# Fitting a nanobody to an acidic face of peptidyl-tRNA hydrolase

This site on peptidyl-tRNA hydrolase posed a problem of mixed chemistry. Along a helical stretch and the neighbouring strands, glutamates and aspartates lay among nonpolar side chains. Covering such a surface strips water from charged groups, a cost that new interactions have to repay. All the binding results below came from a model, as did the structures, and none was measured.

Target sequence: MTRESNPDKLYIAVRADIAPGLQTAQACHAAFQFYHEHPELTREWIRTSNFIVIVNVENEEQLITLATDARLGEGLAVSMVNEPDLGDEYTAIAIEAGETASALCASFPLCLRNAFTY

Starting nanobody: EVQLVESGGGVVQPGGSLRLSCAASGFKIKLYGMYWYRQAAGIERELIASITSGGETKYVDSVKGRFTISRDNSENTMYLQMNSLRAEDTGLYYCAAYRIPRTASSGELIGYWGQGTLVTVSS

Folding the sequences together gives this model.
């Protein structure tokens, strides 16, 4: 627990144009794939923060654009999840925790924000 | 057909300025990270400036403060404003566009390159 820190959050971005249950499952896959691909980063983040933020992007095109900016533009570790039932489209990504990831994701809404409106 | 075409190169004296353009056709640059590379004789091609789709820029130390990368997604064109040019800036300048492909294997990218525009800085 931090008194005044802004803990480094692991950002997961999930497509809003898939069913809510799939959004939830793909967010989990992104988290597991990130640990599999970047175990040292994940263990350190768990030790120092362990905060996850899940945001929506509109579609696969936005997801790939965010992943490109994070990995290629900012040099962050990024893990990406394909879904075979959607023609191997990307459905979710996980982005290395830190202030840069927070800045990249700042404008996206939280995942499933309106899921309970009825 | 996918193309990147550089223009704006030429001969200029030290201290001078040039503005390079990189016009894309066959794809939309707004989905891509955009990059300027240069290659001087006897040296490997080096990345000198980059701009993300969101507009964040990075530069190598040797050009910081002198070069400015920018993009205009509506014109599908990237630019490099080069000021205070030096003899060591002489070389072929290439633009490139990269993004993550839909079916990436680890490390694969979709990338396009221009053919280069020559910049010569001589007194």
């Amino acid at each position: 627990m931090t008194r005044e820190s802004n803990p480094d959050k692991l950002y997961i971005a999930v497509r809003a144009d898939i069913a809510p249950g799939l959004q939830t499952a793909q967010a989990c896959h992104a988290a597991f794939q990130f640990y599999h691909e970047h175990p040292e980063l994940t263990r350190e983040w768990i030790r120092t923060s362990n905060f996850i933020v899940i945001v929506n992007v509109e579609n696969e095109e936005q997801l790939i654009t965010l992943a490109t900016d994070a990995r290629l533009g900012e040099g962050l570790a990024v893990s990406m999840v394909n879904e075979p039932d959607l023609g191997d489209e990307y459905t979710a990504i996980a982005i290395e925790a830190g202030e840069t990831a927070s800045a990249l994701c700042a404008s996206f809404p939280l995942c499933l924000r309106n899921a309970f409106t009825y | 057909e996918v193309q990147l075409v550089e223009s704006g190169g030429g001969v200029v004296q030290p201290g001078g300025s040039l503005r390079l353009s990189c016009a894309a056709s066959g794809f939309k640059i707004k989905l891509y990270g955009m990059y300027w590379y240069r290659q001087a004789a006897g040296i490997e091609r080096e990345l000198i400036a980059s701009i993300t789709s969101g507009g964040e820029t990075k530069y190598v130390d040797s050009v910081k403060g002198r070069f400015t990368i920018s993009r205009d997604n509506s014109e599908n064109t990237m630019y490099l404003q080069m000021n205070s040019l030096r003899a060591e800036d002489t070389g072929l300048y290439y633009c490139a566009a990269y993004r993550i492909p839909r079916t990436a294997s680890s490390g694969e990218l979709i990338g396009y390159w221009g053919q280069g525009t020559l910049v010569t800085v001589s007194s």

Numbering is sequential along each chain and follows no antibody scheme. Residues belong to the nanobody unless marked as the target's. Each mutant was built on and compared with the working design, meaning the best design up to that point.

## CDR3 and the contacts around it

The first mutant carried tryptophan in place of Thr103, a CDR3 residue that only grazed target Tyr90. Predicted affinity decreased, and threonine stayed. The model could not place this mutant reliably, so a poor fit for the large indole ring was only a guess.

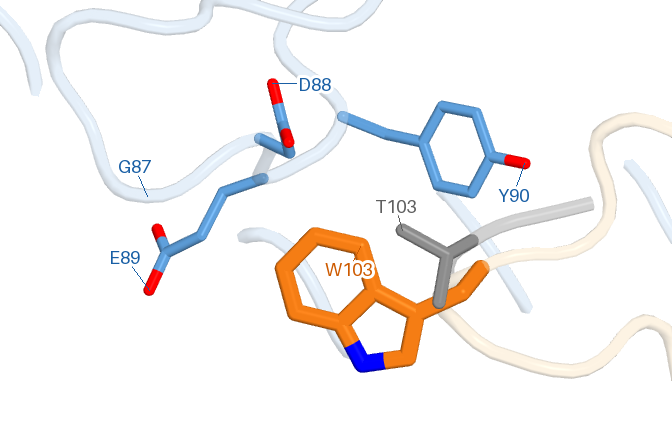
Tryptophan (orange) in place of Thr103 (gray), with target Gly87, Asp88, Glu89 and Tyr90 in blue. Each close-up shows one of several predicted models, with close polar atoms joined by dashes; the discussion ignores those that don't recur across predictions.

Next came glutamine in place of Ile100, which lay against target Ala67, Thr68, Arg71 and Met80 and made a backbone hydrogen bond to that same threonine. This mutant was far less likely to bind, by the model. No dependable complex emerged, but a polar amide was probably a poor match for a patch made largely of carbon and sulfur.

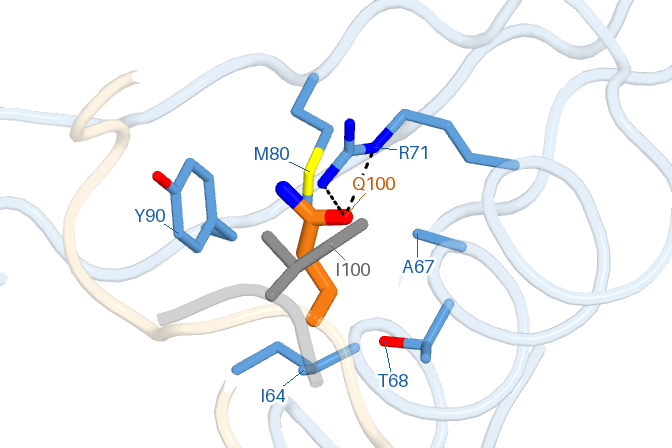
Glutamine in place of Ile100, near target Ala67, Thr68, Arg71 and Met80.

A double mutant combined arginine in place of Lys58 with asparagine in place of Ile100. The lysine, in CDR2, formed a salt bridge with target Glu74, while the isoleucine covered the patch just described. Predicted affinity fell steeply, and the binding mode was uncertain. Another amide at position 100 was a natural suspect, although this pair could not separate the two effects.

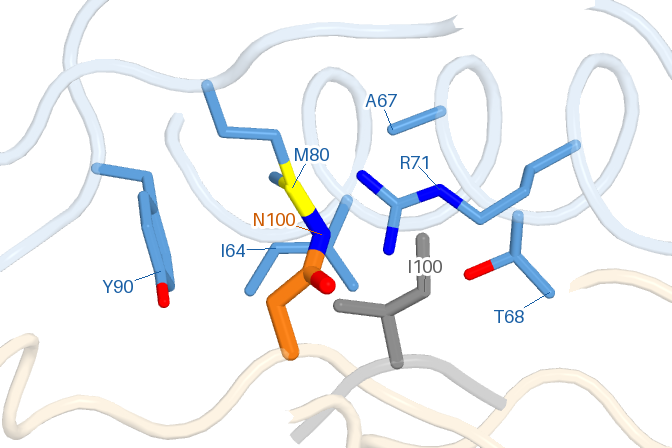
Asparagine in place of Ile100, with target Ala67, Thr68, Arg71 and Met80.

Arginine in place of Leu31 was paired with tryptophan in place of Ala104. The CDR1 leucine rested on target Glu61, and the CDR3 alanine hydrogen-bonded through its backbone to target Tyr90. The model rated this mutant less likely to bind, so the start remained the working design. Arginine beside a glutamate looked reasonable on paper, but without a trustworthy structure neither replacement could be blamed.

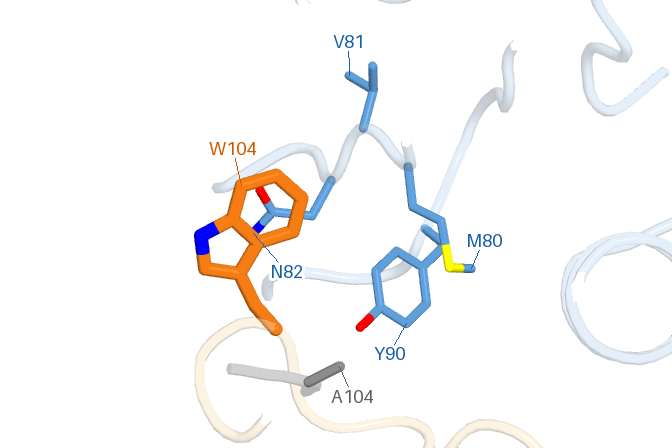
Tryptophan in place of Ala104, beside target Met80, Val81, Asn82 and Tyr90.

## Along the target helix and out into CDR3

In CDR2, isoleucine went in place of Ser53, which hydrogen-bonded to target Asp69 through both backbone and side chain. Predicted affinity increased, and this became the working design. Ile53 kept the backbone bond and settled against target Thr65, Thr68 and Asp69. The added packing apparently outweighed the lost hydroxyl bond, for which water may have competed anyway.

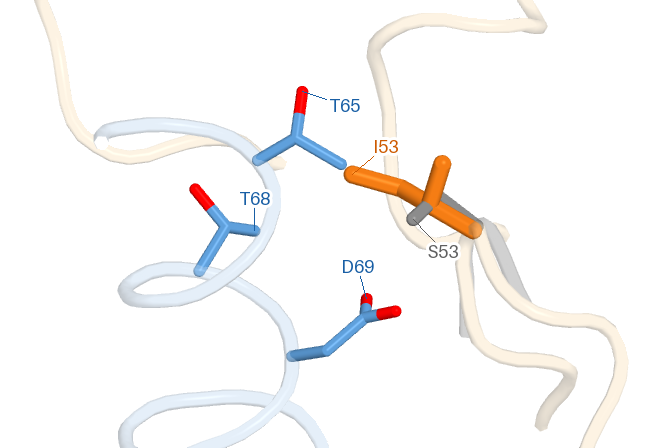
Isoleucine in place of Ser53, with target Thr65, Thr68 and Asp69.

Glycine in place of Arg99 removed a CDR3 side chain that only brushed target Ile64, Thr68 and Leu72. The result was a large decrease in predicted affinity, with no reliable placement. Such light contacts did not explain it. Glycine may have loosened the loop beside Ile100, or the positive charge may have mattered near so acidic a surface.

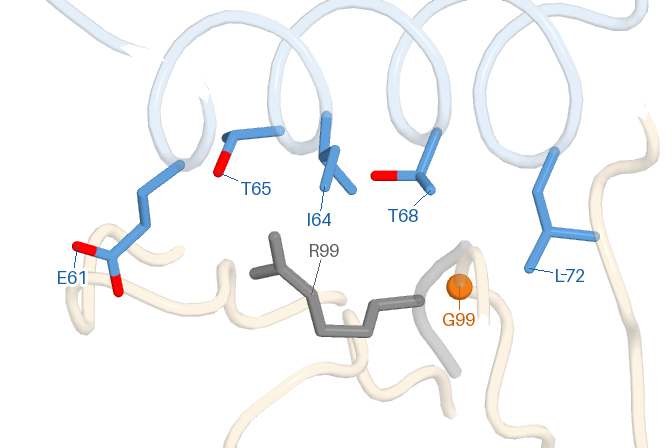
Glycine in place of Arg99, near target Glu61, Ile64, Thr68 and Leu72.

Serine was then tried in place of Ala104, which had no persistent target contact in the working design. By the model, the mutant was more likely to bind, and it was carried forward. Ser104 made no lasting contact either, so the interface offered no explanation. A small polar residue may simply have suited an exposed loop position.

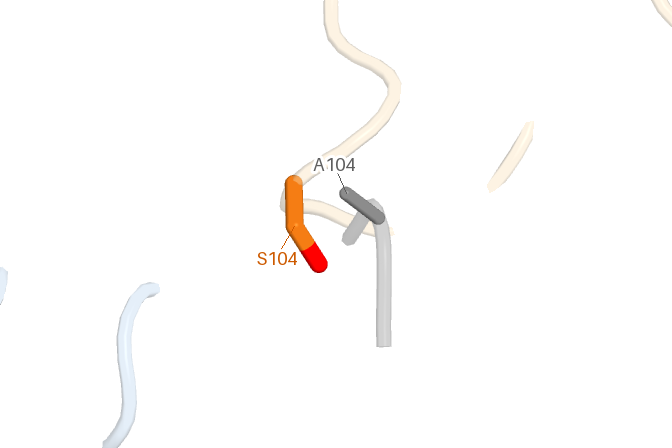
Serine in place of Ala104, with no target residue close enough to draw.

Histidine in place of Tyr35 came together with proline in place of Tyr98. Tyr35, in CDR1, hydrogen-bonded to the backbone of target Leu72, and Tyr98, in CDR3, lightly touched target Thr68 and Leu72. Predicted affinity dropped sharply, and the model found no convincing complex. The shorter histidine might have missed the hydrogen bond, or proline might have distorted the base of CDR3.

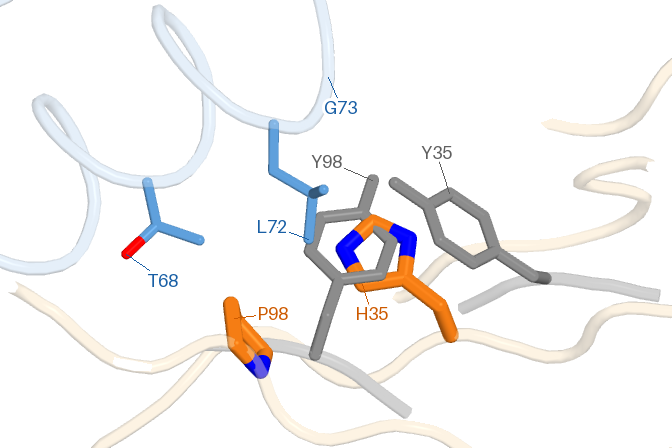
Proline in place of Tyr98 and histidine in place of Tyr35, with target Thr68, Leu72 and Gly73.

Within CDR3, one mutant had valine in place of both Pro101 and Leu109. The proline skimmed target Tyr90, and the leucine had no consistent partner. Predicted affinity was essentially unchanged, so neither replacement was kept. Val101 still skimmed the tyrosine, and Val109 met target Leu72. Arg102 gained packing against target Asp88, Glu89 and Tyr90, while Thr103 lost its packing against target Asp88. The new contacts may have been offset by that loss or by a floppier loop.

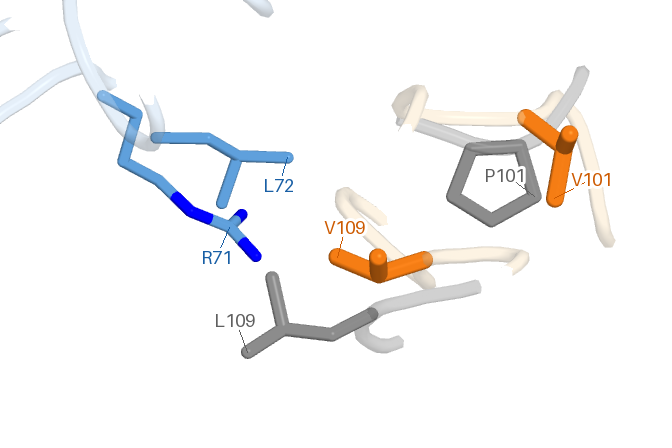
Valine in place of both Leu109 and Pro101, with target Arg71 and Leu72.

## CDR2 at the acidic side chains, and the base of CDR3

Leucine went in place of Lys58, the salt-bridge partner of target Glu74. The model judged this mutant far less likely to bind. Leu58 made only glancing contact with target Gly73, and the salt bridge was gone. Because this was the sole replacement, it suggested that the charge pair mattered.

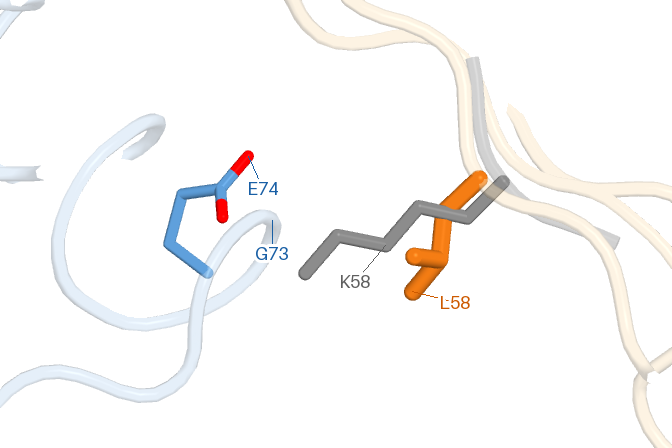
Leucine in place of Lys58, beside target Gly73 and Glu74.

Tyrosine in place of Gly54 changed a CDR2 residue whose backbone hydrogen-bonded to target Asp69. Predicted affinity decreased greatly. Yet Tyr54 retained that bond and lay against target Thr65, Leu66 and Asp69, so the contacts did not account for the loss. Glycine can adopt backbone angles that strain other residues, and this turn may have needed them.

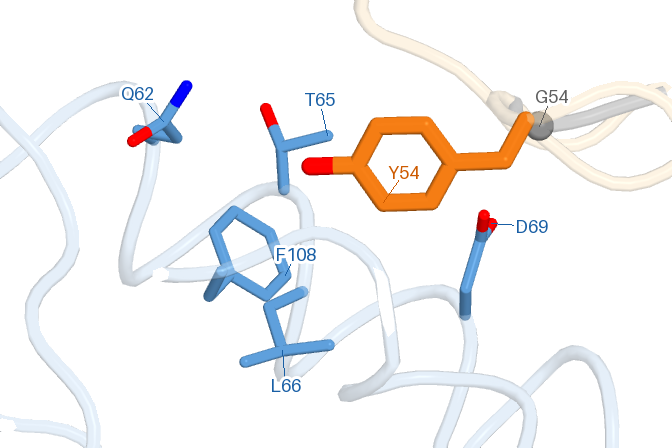
Tyrosine in place of Gly54, near target Thr65, Leu66 and Asp69.

Threonine in place of Tyr98 was combined with arginine in place of Gly107, also in CDR3. The tyrosine had marginal contact with target Thr68 and Leu72, and the glycine had none that persisted. Binding became far less likely, by the model, and the geometry was unresolved. Both mutants lacking Tyr98 fared badly, hinting that its ring supported the loop, but each carried a second replacement.

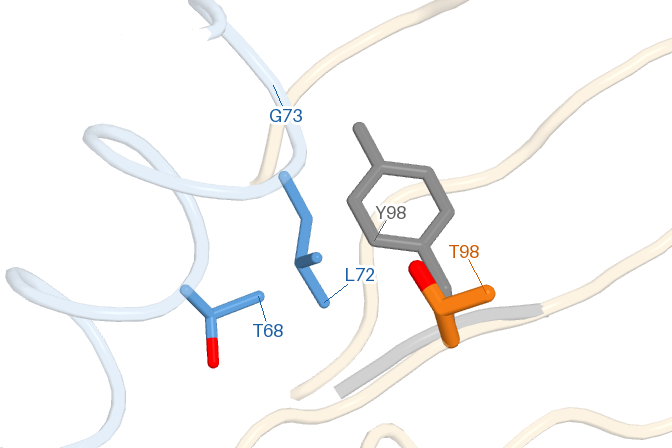
Threonine in place of Tyr98, laid onto the earlier design's pose, with target Thr68, Leu72 and Gly73.

## The rim and centre of the interface

Serine in place of Glu56 accompanied tyrosine in place of Thr103. Glu56, in CDR2, just reached target Glu74, while Thr103 leaned on target Asp88 and hydrogen-bonded to its backbone. Predicted affinity rose, and both replacements entered the working design. Ser56 hydrogen-bonded to target Glu74, plausibly also relieving repulsion between two acids. Tyr103 gave up the threonine's hydrogen bond but spread over target Asn82, Asp88 and Tyr90. Either could have supplied the gain, and the earlier tryptophan result argued against bulk alone helping at position 103.

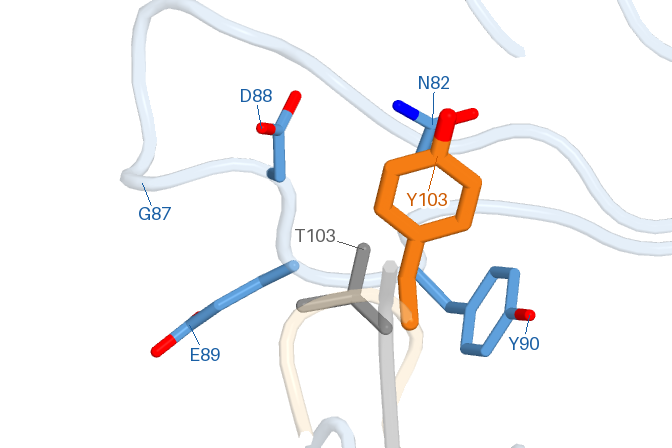
Tyrosine in place of Thr103, with target Asn82, Asp88 and Tyr90.

Asparagine in place of Ile100 was then tested alone. Here the isoleucine touched target Ala67, Thr68, Arg71, Leu72 and Met80, with its backbone bond intact. Predicted affinity fell by a wide margin, and no reliable arrangement was found. Asparagine was therefore enough to cause a large predicted loss, probably because it could not reproduce the nonpolar packing.

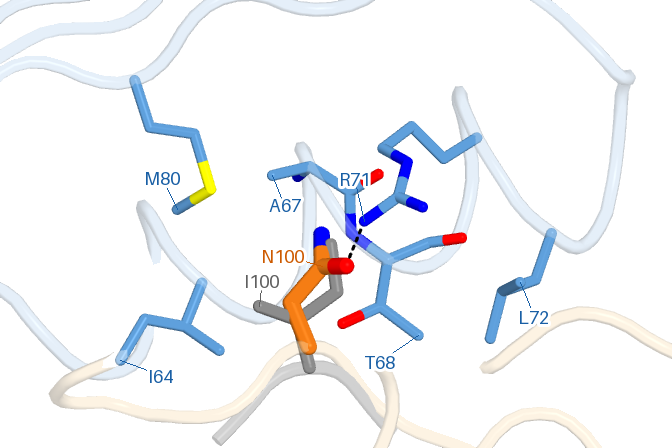
Asparagine in place of Ile100, among target Ala67, Thr68, Arg71, Leu72 and Met80.

Another mutant joined arginine in place of Lys58 with threonine in place of Ile100. The lysine paired with target Glu74 and hydrogen-bonded to the backbone of target Gly73, and the isoleucine sat as before. The model made this mutant far less likely to bind and could not position it with confidence. Threonine is branched like isoleucine but smaller and more polar, so the loss fitted the pattern at position 100. Arginine at 58 was never tested alone.

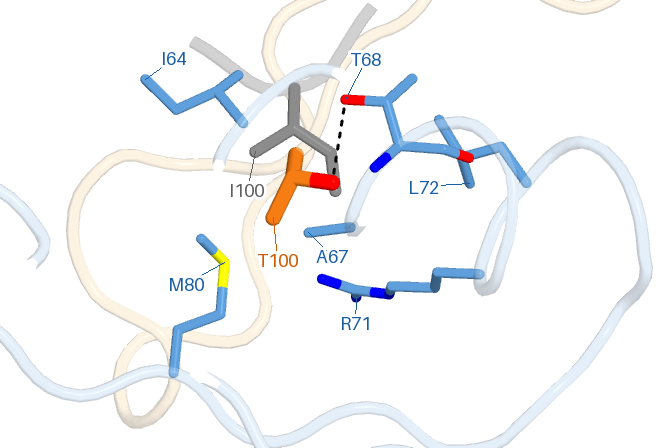
Threonine in place of Ile100, near target Ala67, Thr68, Arg71, Leu72 and Met80.

## The whole interface

The best design overall carried isoleucine in place of Ser53, serine in place of Glu56, tyrosine in place of Thr103 and serine in place of Ala104. Its predicted affinity was far above that of the start, and its interface was modelled with confidence.

Final nanobody: EVQLVESGGGVVQPGGSLRLSCAASGFKIKLYGMYWYRQAAGIERELIASITIGGSTKYVDSVKGRFTISRDNSENTMYLQMNSLRAEDTGLYYCAAYRIPRYSSSGELIGYWGQGTLVTVSS

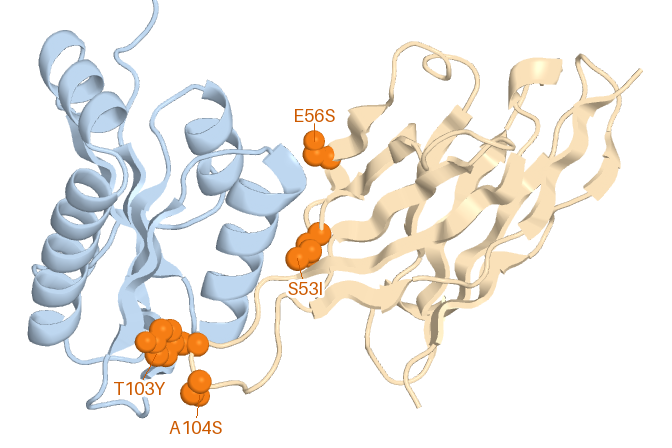
The final complex, with the target pale blue, the nanobody pale orange and side chains that differ from the start as orange spheres.

For this target, the predictions favored a nonpolar anchor with polar partners for the nearby acids. Ile100 supplied the anchor between the target's helix and its Met80, and Ile53 added branched hydrocarbon against the helix threonines. Positively charged Lys58 met target Glu74, alongside a small, neutral hydrogen-bonding residue at 56. The backbone at 53 and 54 engaged target Asp69, with glycine preferred to tyrosine at 54. Serine suited position 104, and Tyr103 covered the target's strands, though it was favored only as a pair with Ser56.

The predictions disfavored polar residues at 100, losing the charge at 58, tryptophan at 103 and glycine at 99. Less directly, they argued for leaving Tyr35 and Tyr98 alone. They also favored preserving residues likely to shape the loops over adding contacts for their own sake.